Client: The target is an HTH LytTR-type domain-containing protein from Mycoplasmatota.

Target sequence: MIEYLTNHREGTIIYQTDGFYISKYSLLYTIEHLCMEYLFTYSGYRKAVKHVFNFTHLVPIYLDEDLQFIAVKRVRDYDNIFINIKSIDHIEQQKDMLQITFTSGRKLYIKMSLYRYNKLIENLSIIRNTKVKHFH

Starting minibinder: QDYVPFLGLSNEASKEVISELVRNGISVRGGENEKGEIVMPEKDAEELLARLAKKNPEAYRRVQRIIARNRREQAAAAQ

Consultant: Every structure and outcome here comes from computed predictions of the complex, not from measurement.

Client: Real talk, is S19E bad news for binding?

Consultant: Yes, predicted binding suffers. Ser19, in the binder's first helix, hydrogen-bonds to target Arg9 and rests against it. Glutamate could in principle pair with that arginine, but the variant cannot be placed reliably, so the longer side chain may fit poorly. The starting design stays.

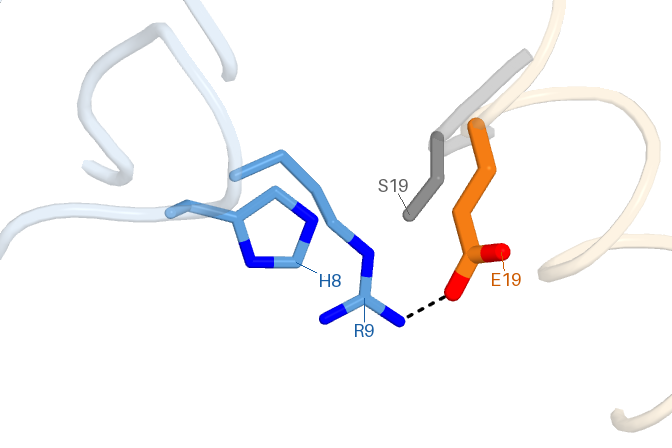
S19E beside target His8 and Arg9, with the old side chain gray, the new one orange and target residues blue. Only one of the repeated predictions is pictured each time, with dashes for its possible hydrogen bonds; a bond that most other predictions lack is treated as absent in the text.

Client: Can I order V22I with G31W without worrying about losing binding?

Consultant: Yes, binding is predicted to improve. In the first helix, binder Ile22 keeps valine's contacts with target Ile22 and Lys24 and adds Ser23. In the first strand, where glycine only grazes the target, Trp31 lies against target Asp18 and Gly19 and hydrogen-bonds to the Asp18 backbone. Binder Arg23 also gains a salt bridge to target Glu10. Both larger side chains plausibly fill unused space, though their contributions can't be separated. This becomes the best design so far.

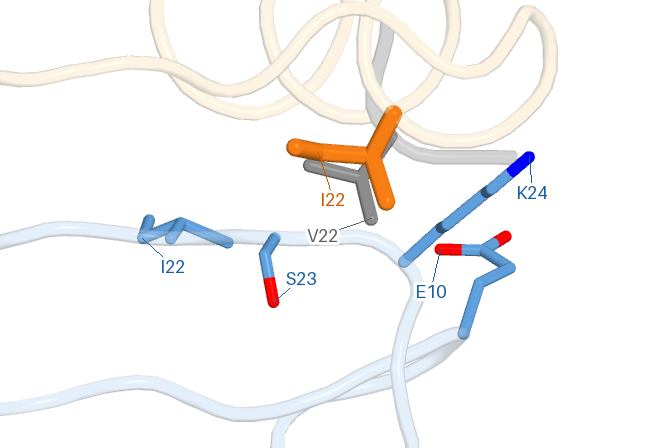
V22I with target Glu10, Ile22, Ser23 and Lys24.

Client: What happens to binding if we go with I18V and I22F?

Consultant: It gets far weaker in the prediction, with no dependable bound arrangement. In the first helix, binder Ile18 only brushes target Ile22, while binder Ile22 sits against target residues 22 to 24. An aromatic ring may be too bulky there, although shortening Ile18 could also matter. Neither is kept.

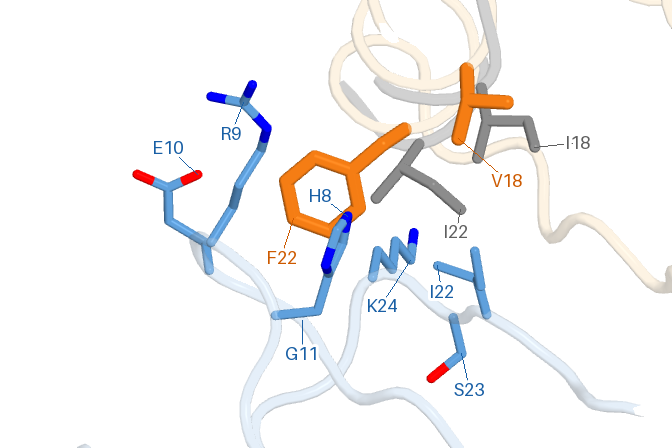
I22F and I18V with target His8 to Gly11 and Ile22 to Lys24.

Client: Is S27P an upgrade?

Consultant: Yes, a predicted upgrade. This binder loop residue loses its hydrogen bond to target Tyr21 but still lies against Tyr21 and Ser23. The contacts don't explain the gain; perhaps proline stiffens the loop leading into the first strand. Pro27 is carried forward.

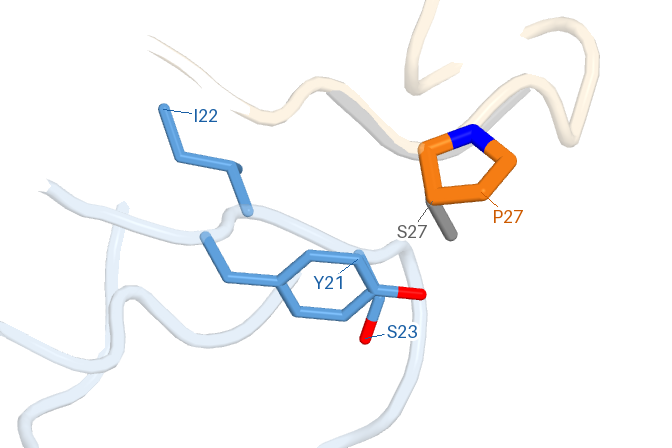
S27P with target Tyr21, Ile22 and Ser23.

Client: Should I prioritize V28I when choosing which binders to make?

Consultant: No, deprioritize it; computed binding falls. Valine and isoleucine at this strand position make the same backbone-to-backbone hydrogen bond with target Ile22, so the contacts offer no explanation. The extra carbon may crowd its surroundings. Val28 stays.

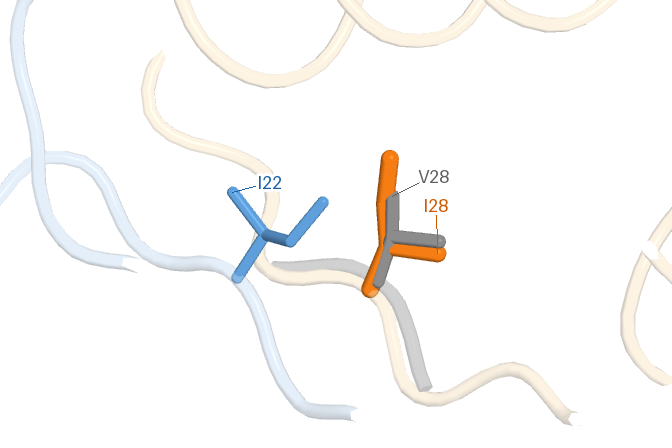
V28I with target Ile22.

Client: Are G30S and E32Q together bad news?

Consultant: Yes, predicted binding suffers badly, and the binder's placement becomes uncertain. In the best design so far, Gly30 hydrogen-bonds backbone to backbone with target Phe20, while Glu32, further along the binder strand, has no consistent target contact. That makes the new side chain at 30 the likelier culprit, but this pair doesn't isolate it. Both are dropped.

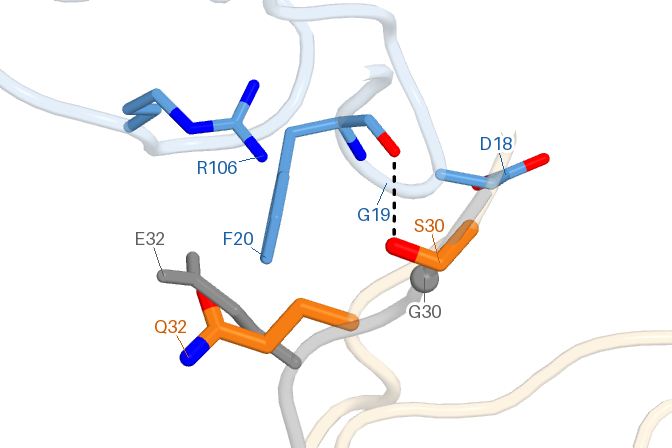
G30S and E32Q with target Asp18, Gly19, Phe20 and Arg106.

Client: Can I order G30W without risking binding?

Consultant: No, binding is expected to drop sharply, and no convincing complex emerges. Binder Gly30 pairs with the backbone of target Phe20, and a large ring there probably keeps the two strands apart. Gly30 stays.

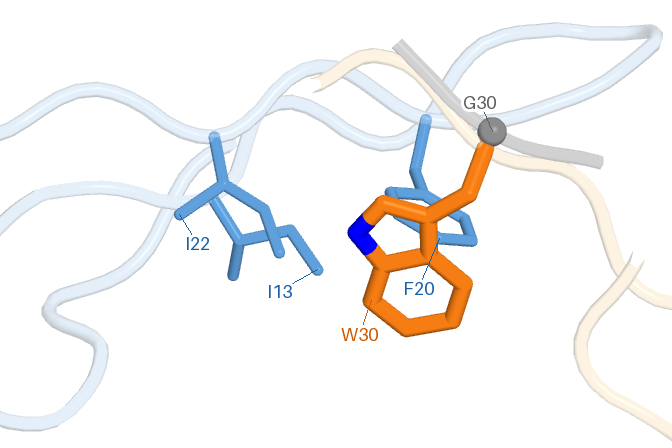
G30W laid onto the earlier design's pose, with target Ile13, Phe20 and Ile22.

Client: What happens if we go with W31H?

Consultant: Modelled binding gets weaker. Histidine keeps the hydrogen bond to the target Asp18 backbone and still touches Asp18 and Gly19, and binder Arg29 gains contact with target Tyr21. The contacts alone don't account for the loss, but the smaller ring may cover this target loop less fully. Trp31 stays.

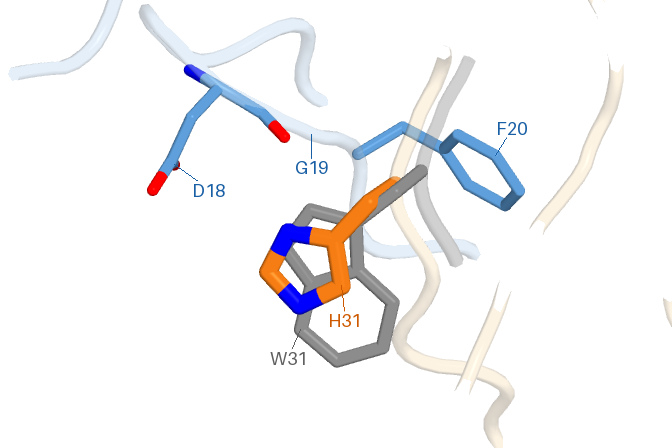
W31H with target Asp18, Gly19 and Phe20.

Client: Is G25Y an upgrade?

Consultant: No, a predicted downgrade. Gly25, in the binder's loop, hardly reaches target Lys24. Tyrosine does lean on that lysine, but binder Arg29 loses its hydrogen bond to target Gln16. Glycine may allow a turn that positions the following strand, and it is retained.

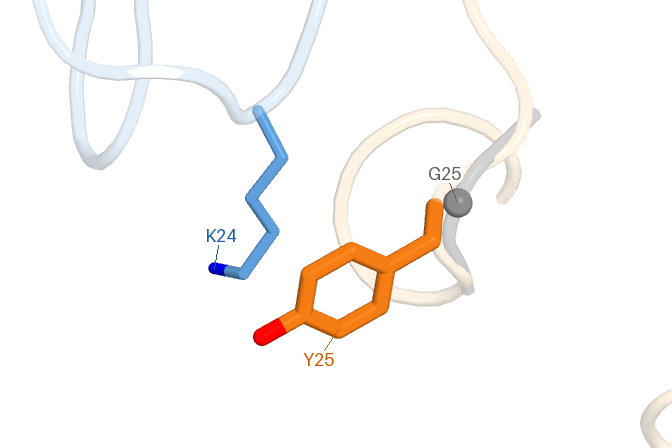
G25Y with target Lys24.

Client: Should I prioritize the variant with V28A and G30A?

Consultant: No, predicted binding falls steeply, leaving no trustworthy docking position. Binder Val28 and Gly30 pair with the backbones of target Ile22 and Phe20. Alanine can make those same bonds, so the trouble is plausibly too little side chain at 28, too much at 30, or both. Neither goes forward.

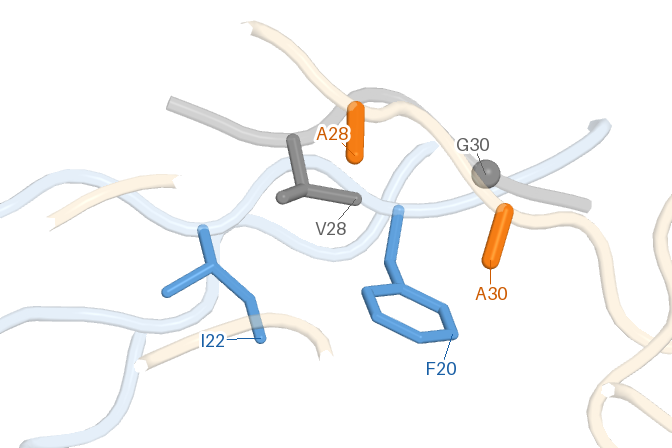
G30A and V28A with target Phe20 and Ile22.

Client: Frankly, is I18W plus W31I bad news?

Consultant: Yes, computed binding suffers greatly, and the complex is unresolved. Isoleucine at 31 lacks the flat ring and side-chain hydrogen-bond donor that tryptophan offers target Asp18 and Gly19. Tryptophan at 18 adds bulk to a helix position that scarcely meets target Ile22. Either could be responsible, and both are discarded.

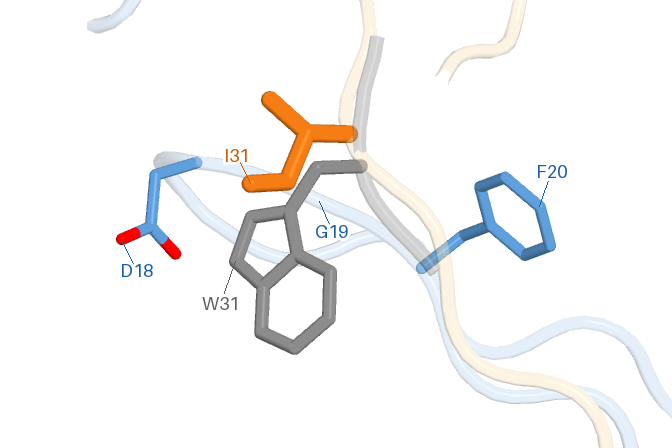
W31I with target Asp18, Gly19 and Phe20.

Client: Can I order I22Y without worrying?

Consultant: No, a large drop in binding is predicted. Binder Ile22 nestles against target Ile22, Ser23 and Lys24, whereas the tyrosine variant finds no reliable fit. Along with the earlier phenylalanine variant, this suggests the site has no room for an aromatic ring. Isoleucine stays.

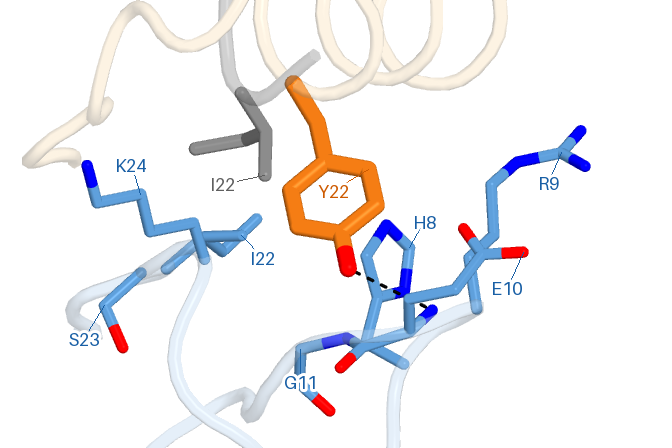
I22Y with target His8 to Gly11 and Ile22 to Lys24.

Client: What happens to binding with S19D and P27T?

Consultant: It improves in the prediction. Binder Asp19 trades serine's hydrogen bond to target Arg9 for a salt bridge and lies against Arg9 and Glu10. Thr27 only skims target Tyr21 to Ser23, a lighter touch than proline's. Binder Ile22 now reaches target Glu10, and binder Arg29 gains a hydrogen bond to the target Asp18 backbone and contact with Tyr21.

The charge pair is a tempting explanation, but neither substitution is tested alone. Glutamate at 19 fares worse in the starting design, so side-chain length or the surrounding substitutions probably matter too. This is now the best design so far.

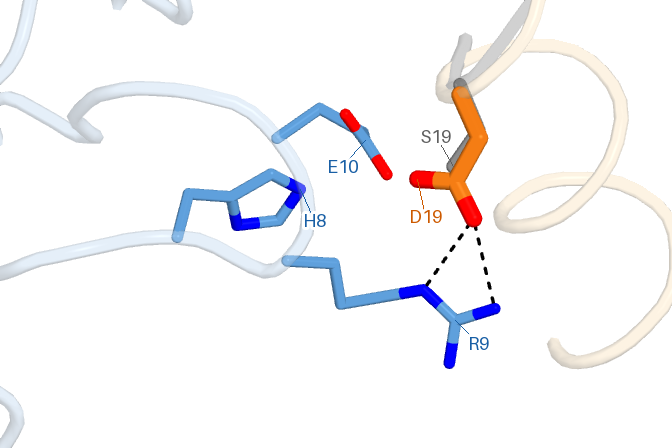
S19D with target His8, Arg9 and Glu10.

Client: Is V28S an upgrade?

Consultant: No, a major predicted downgrade, with no clear binding mode. Val28's hydrogen bond to target Ile22 uses only the backbone, but valine favors strand geometry and offers a nonpolar surface. Small, polar serine may support the strand less well. Val28 stays.

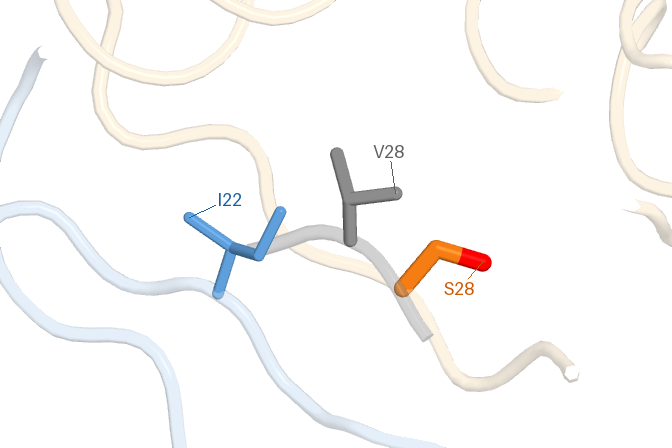
V28S laid onto the earlier design's pose, with target Ile22.

Client: Should R29Q be high on my list?

Consultant: No, move it down; modelled binding falls. From the binder's strand, Arg29 hydrogen-bonds to target Gln16 and the Asp18 backbone, forms a salt bridge with Asp18 and rests on Tyr21. Glutamine touches and hydrogen-bonds to Tyr21 but loses the rest, probably because it is shorter and uncharged. Arg29 stays.

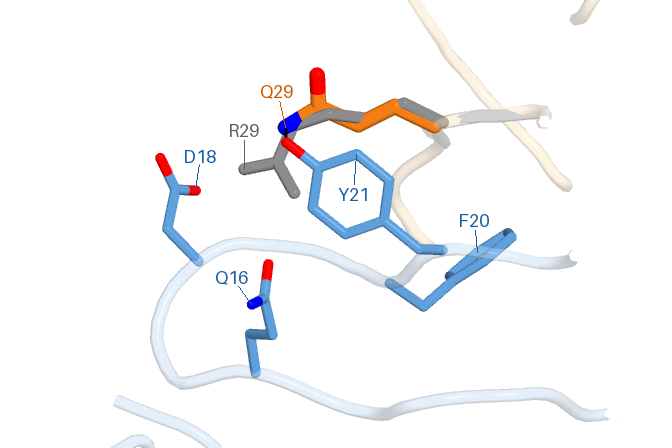
R29Q with target Gln16, Asp18, Phe20 and Tyr21.

Client: Real talk, are R29V and G30M bad news?

Consultant: Yes, predicted binding suffers severely, and the binder has no well-defined position. Valine cannot reproduce arginine's polar links to target Gln16 and Asp18, and methionine may obstruct the backbone pairing with target Phe20. Their shares of the loss are unknown, and neither is kept.

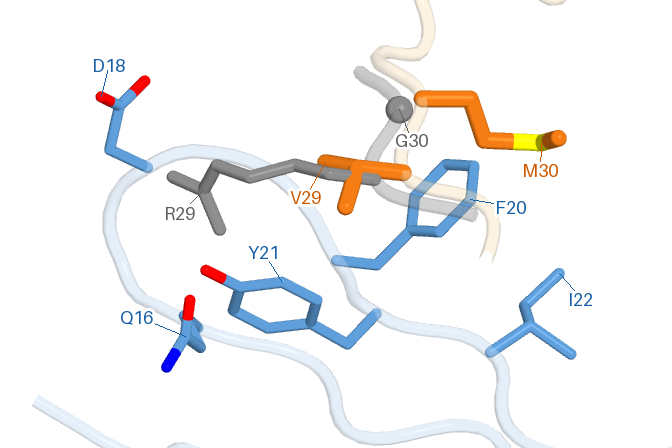
R29V and G30M laid onto the earlier design's pose, with target Gln16, Asp18, Phe20, Tyr21 and Ile22.

Client: Can I order W31L without losing binding?

Consultant: No, expected binding drops a long way, with no credible complex. Binder Trp31 hydrogen-bonds to target Asp18 and covers Asp18 and Gly19. Leucine has neither a ring nor a side-chain donor. Histidine has both and loses less, which suggests that hydrophobic bulk alone isn't enough. Trp31 stays.

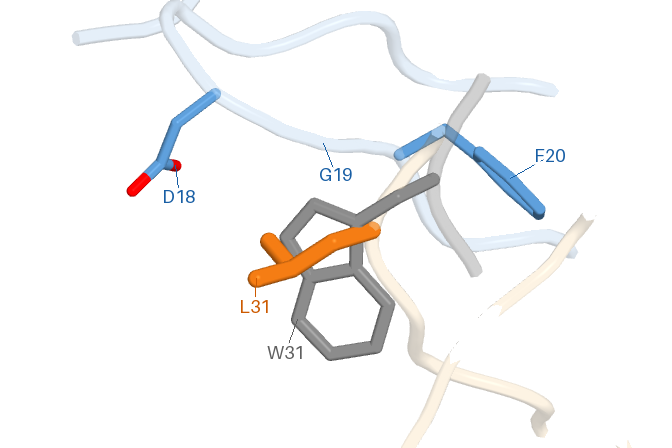
W31L with target Asp18, Gly19 and Phe20.

Client: What happens if we go with V28K?

Consultant: Predicted binding gets much weaker, and the pairing with target Ile22 can no longer be modelled with confidence. A long, charged side chain seems ill suited to a strand position where compact, nonpolar valine beats every alternative tried. Val28 is retained.

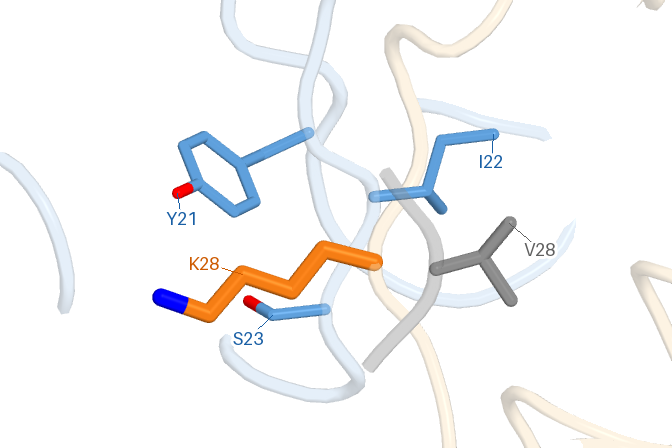
V28K laid onto the earlier design's pose, with target Tyr21, Ile22 and Ser23.

Client: Which design comes out best overall?

Consultant: The one carrying S19D, V22I, S27T and G31W relative to the start. It is predicted to bind far better than the starting design, with a confidently modelled interface.

Final sequence: QDYVPFLGLSNEASKEVIDELIRNGITVRGWENEKGEIVMPEKDAEELLARLAKKNPEAYRRVQRIIARNRREQAAAAQ

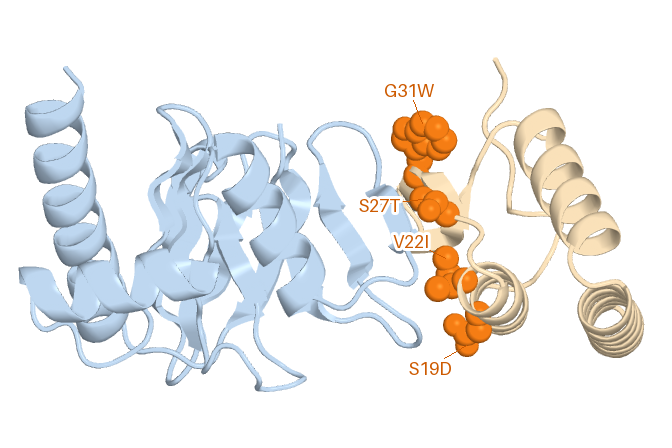
The whole final complex, with the target pale blue, the binder pale orange and side chains that differ from the start as orange spheres.

Client: So what does this target want from a binder?

Consultant: The predictions favor a strand that pairs with the target's own, binder Val28 bonding to target Ile22 and binder Gly30 to target Phe20. Along that strand, they favor long, positive Arg29 for target Gln16, Asp18 and Tyr21, and the broad, hydrogen-bonding ring of Trp31 over target Asp18 and Gly19. Binder Glu32 and Ile38 also lie against target Phe20, though their contributions aren't isolated.

On the helix, the favored design has aliphatic Ile22 against target Glu10 and residues 22 to 24, plus complementary charges: binder Asp19 with target Arg9, and binder Arg23 with target Glu10. Each of its substitutions arrives as half of a pair, so individual gains remain uncertain.

The predictions argue against replacing Gly30, making residue 28 larger, smaller or polar, putting an aromatic ring at 22, or giving up Arg29 or Trp31. They also disfavor glutamate at 19 and tyrosine at 25, while binder position 27 appears more tolerant.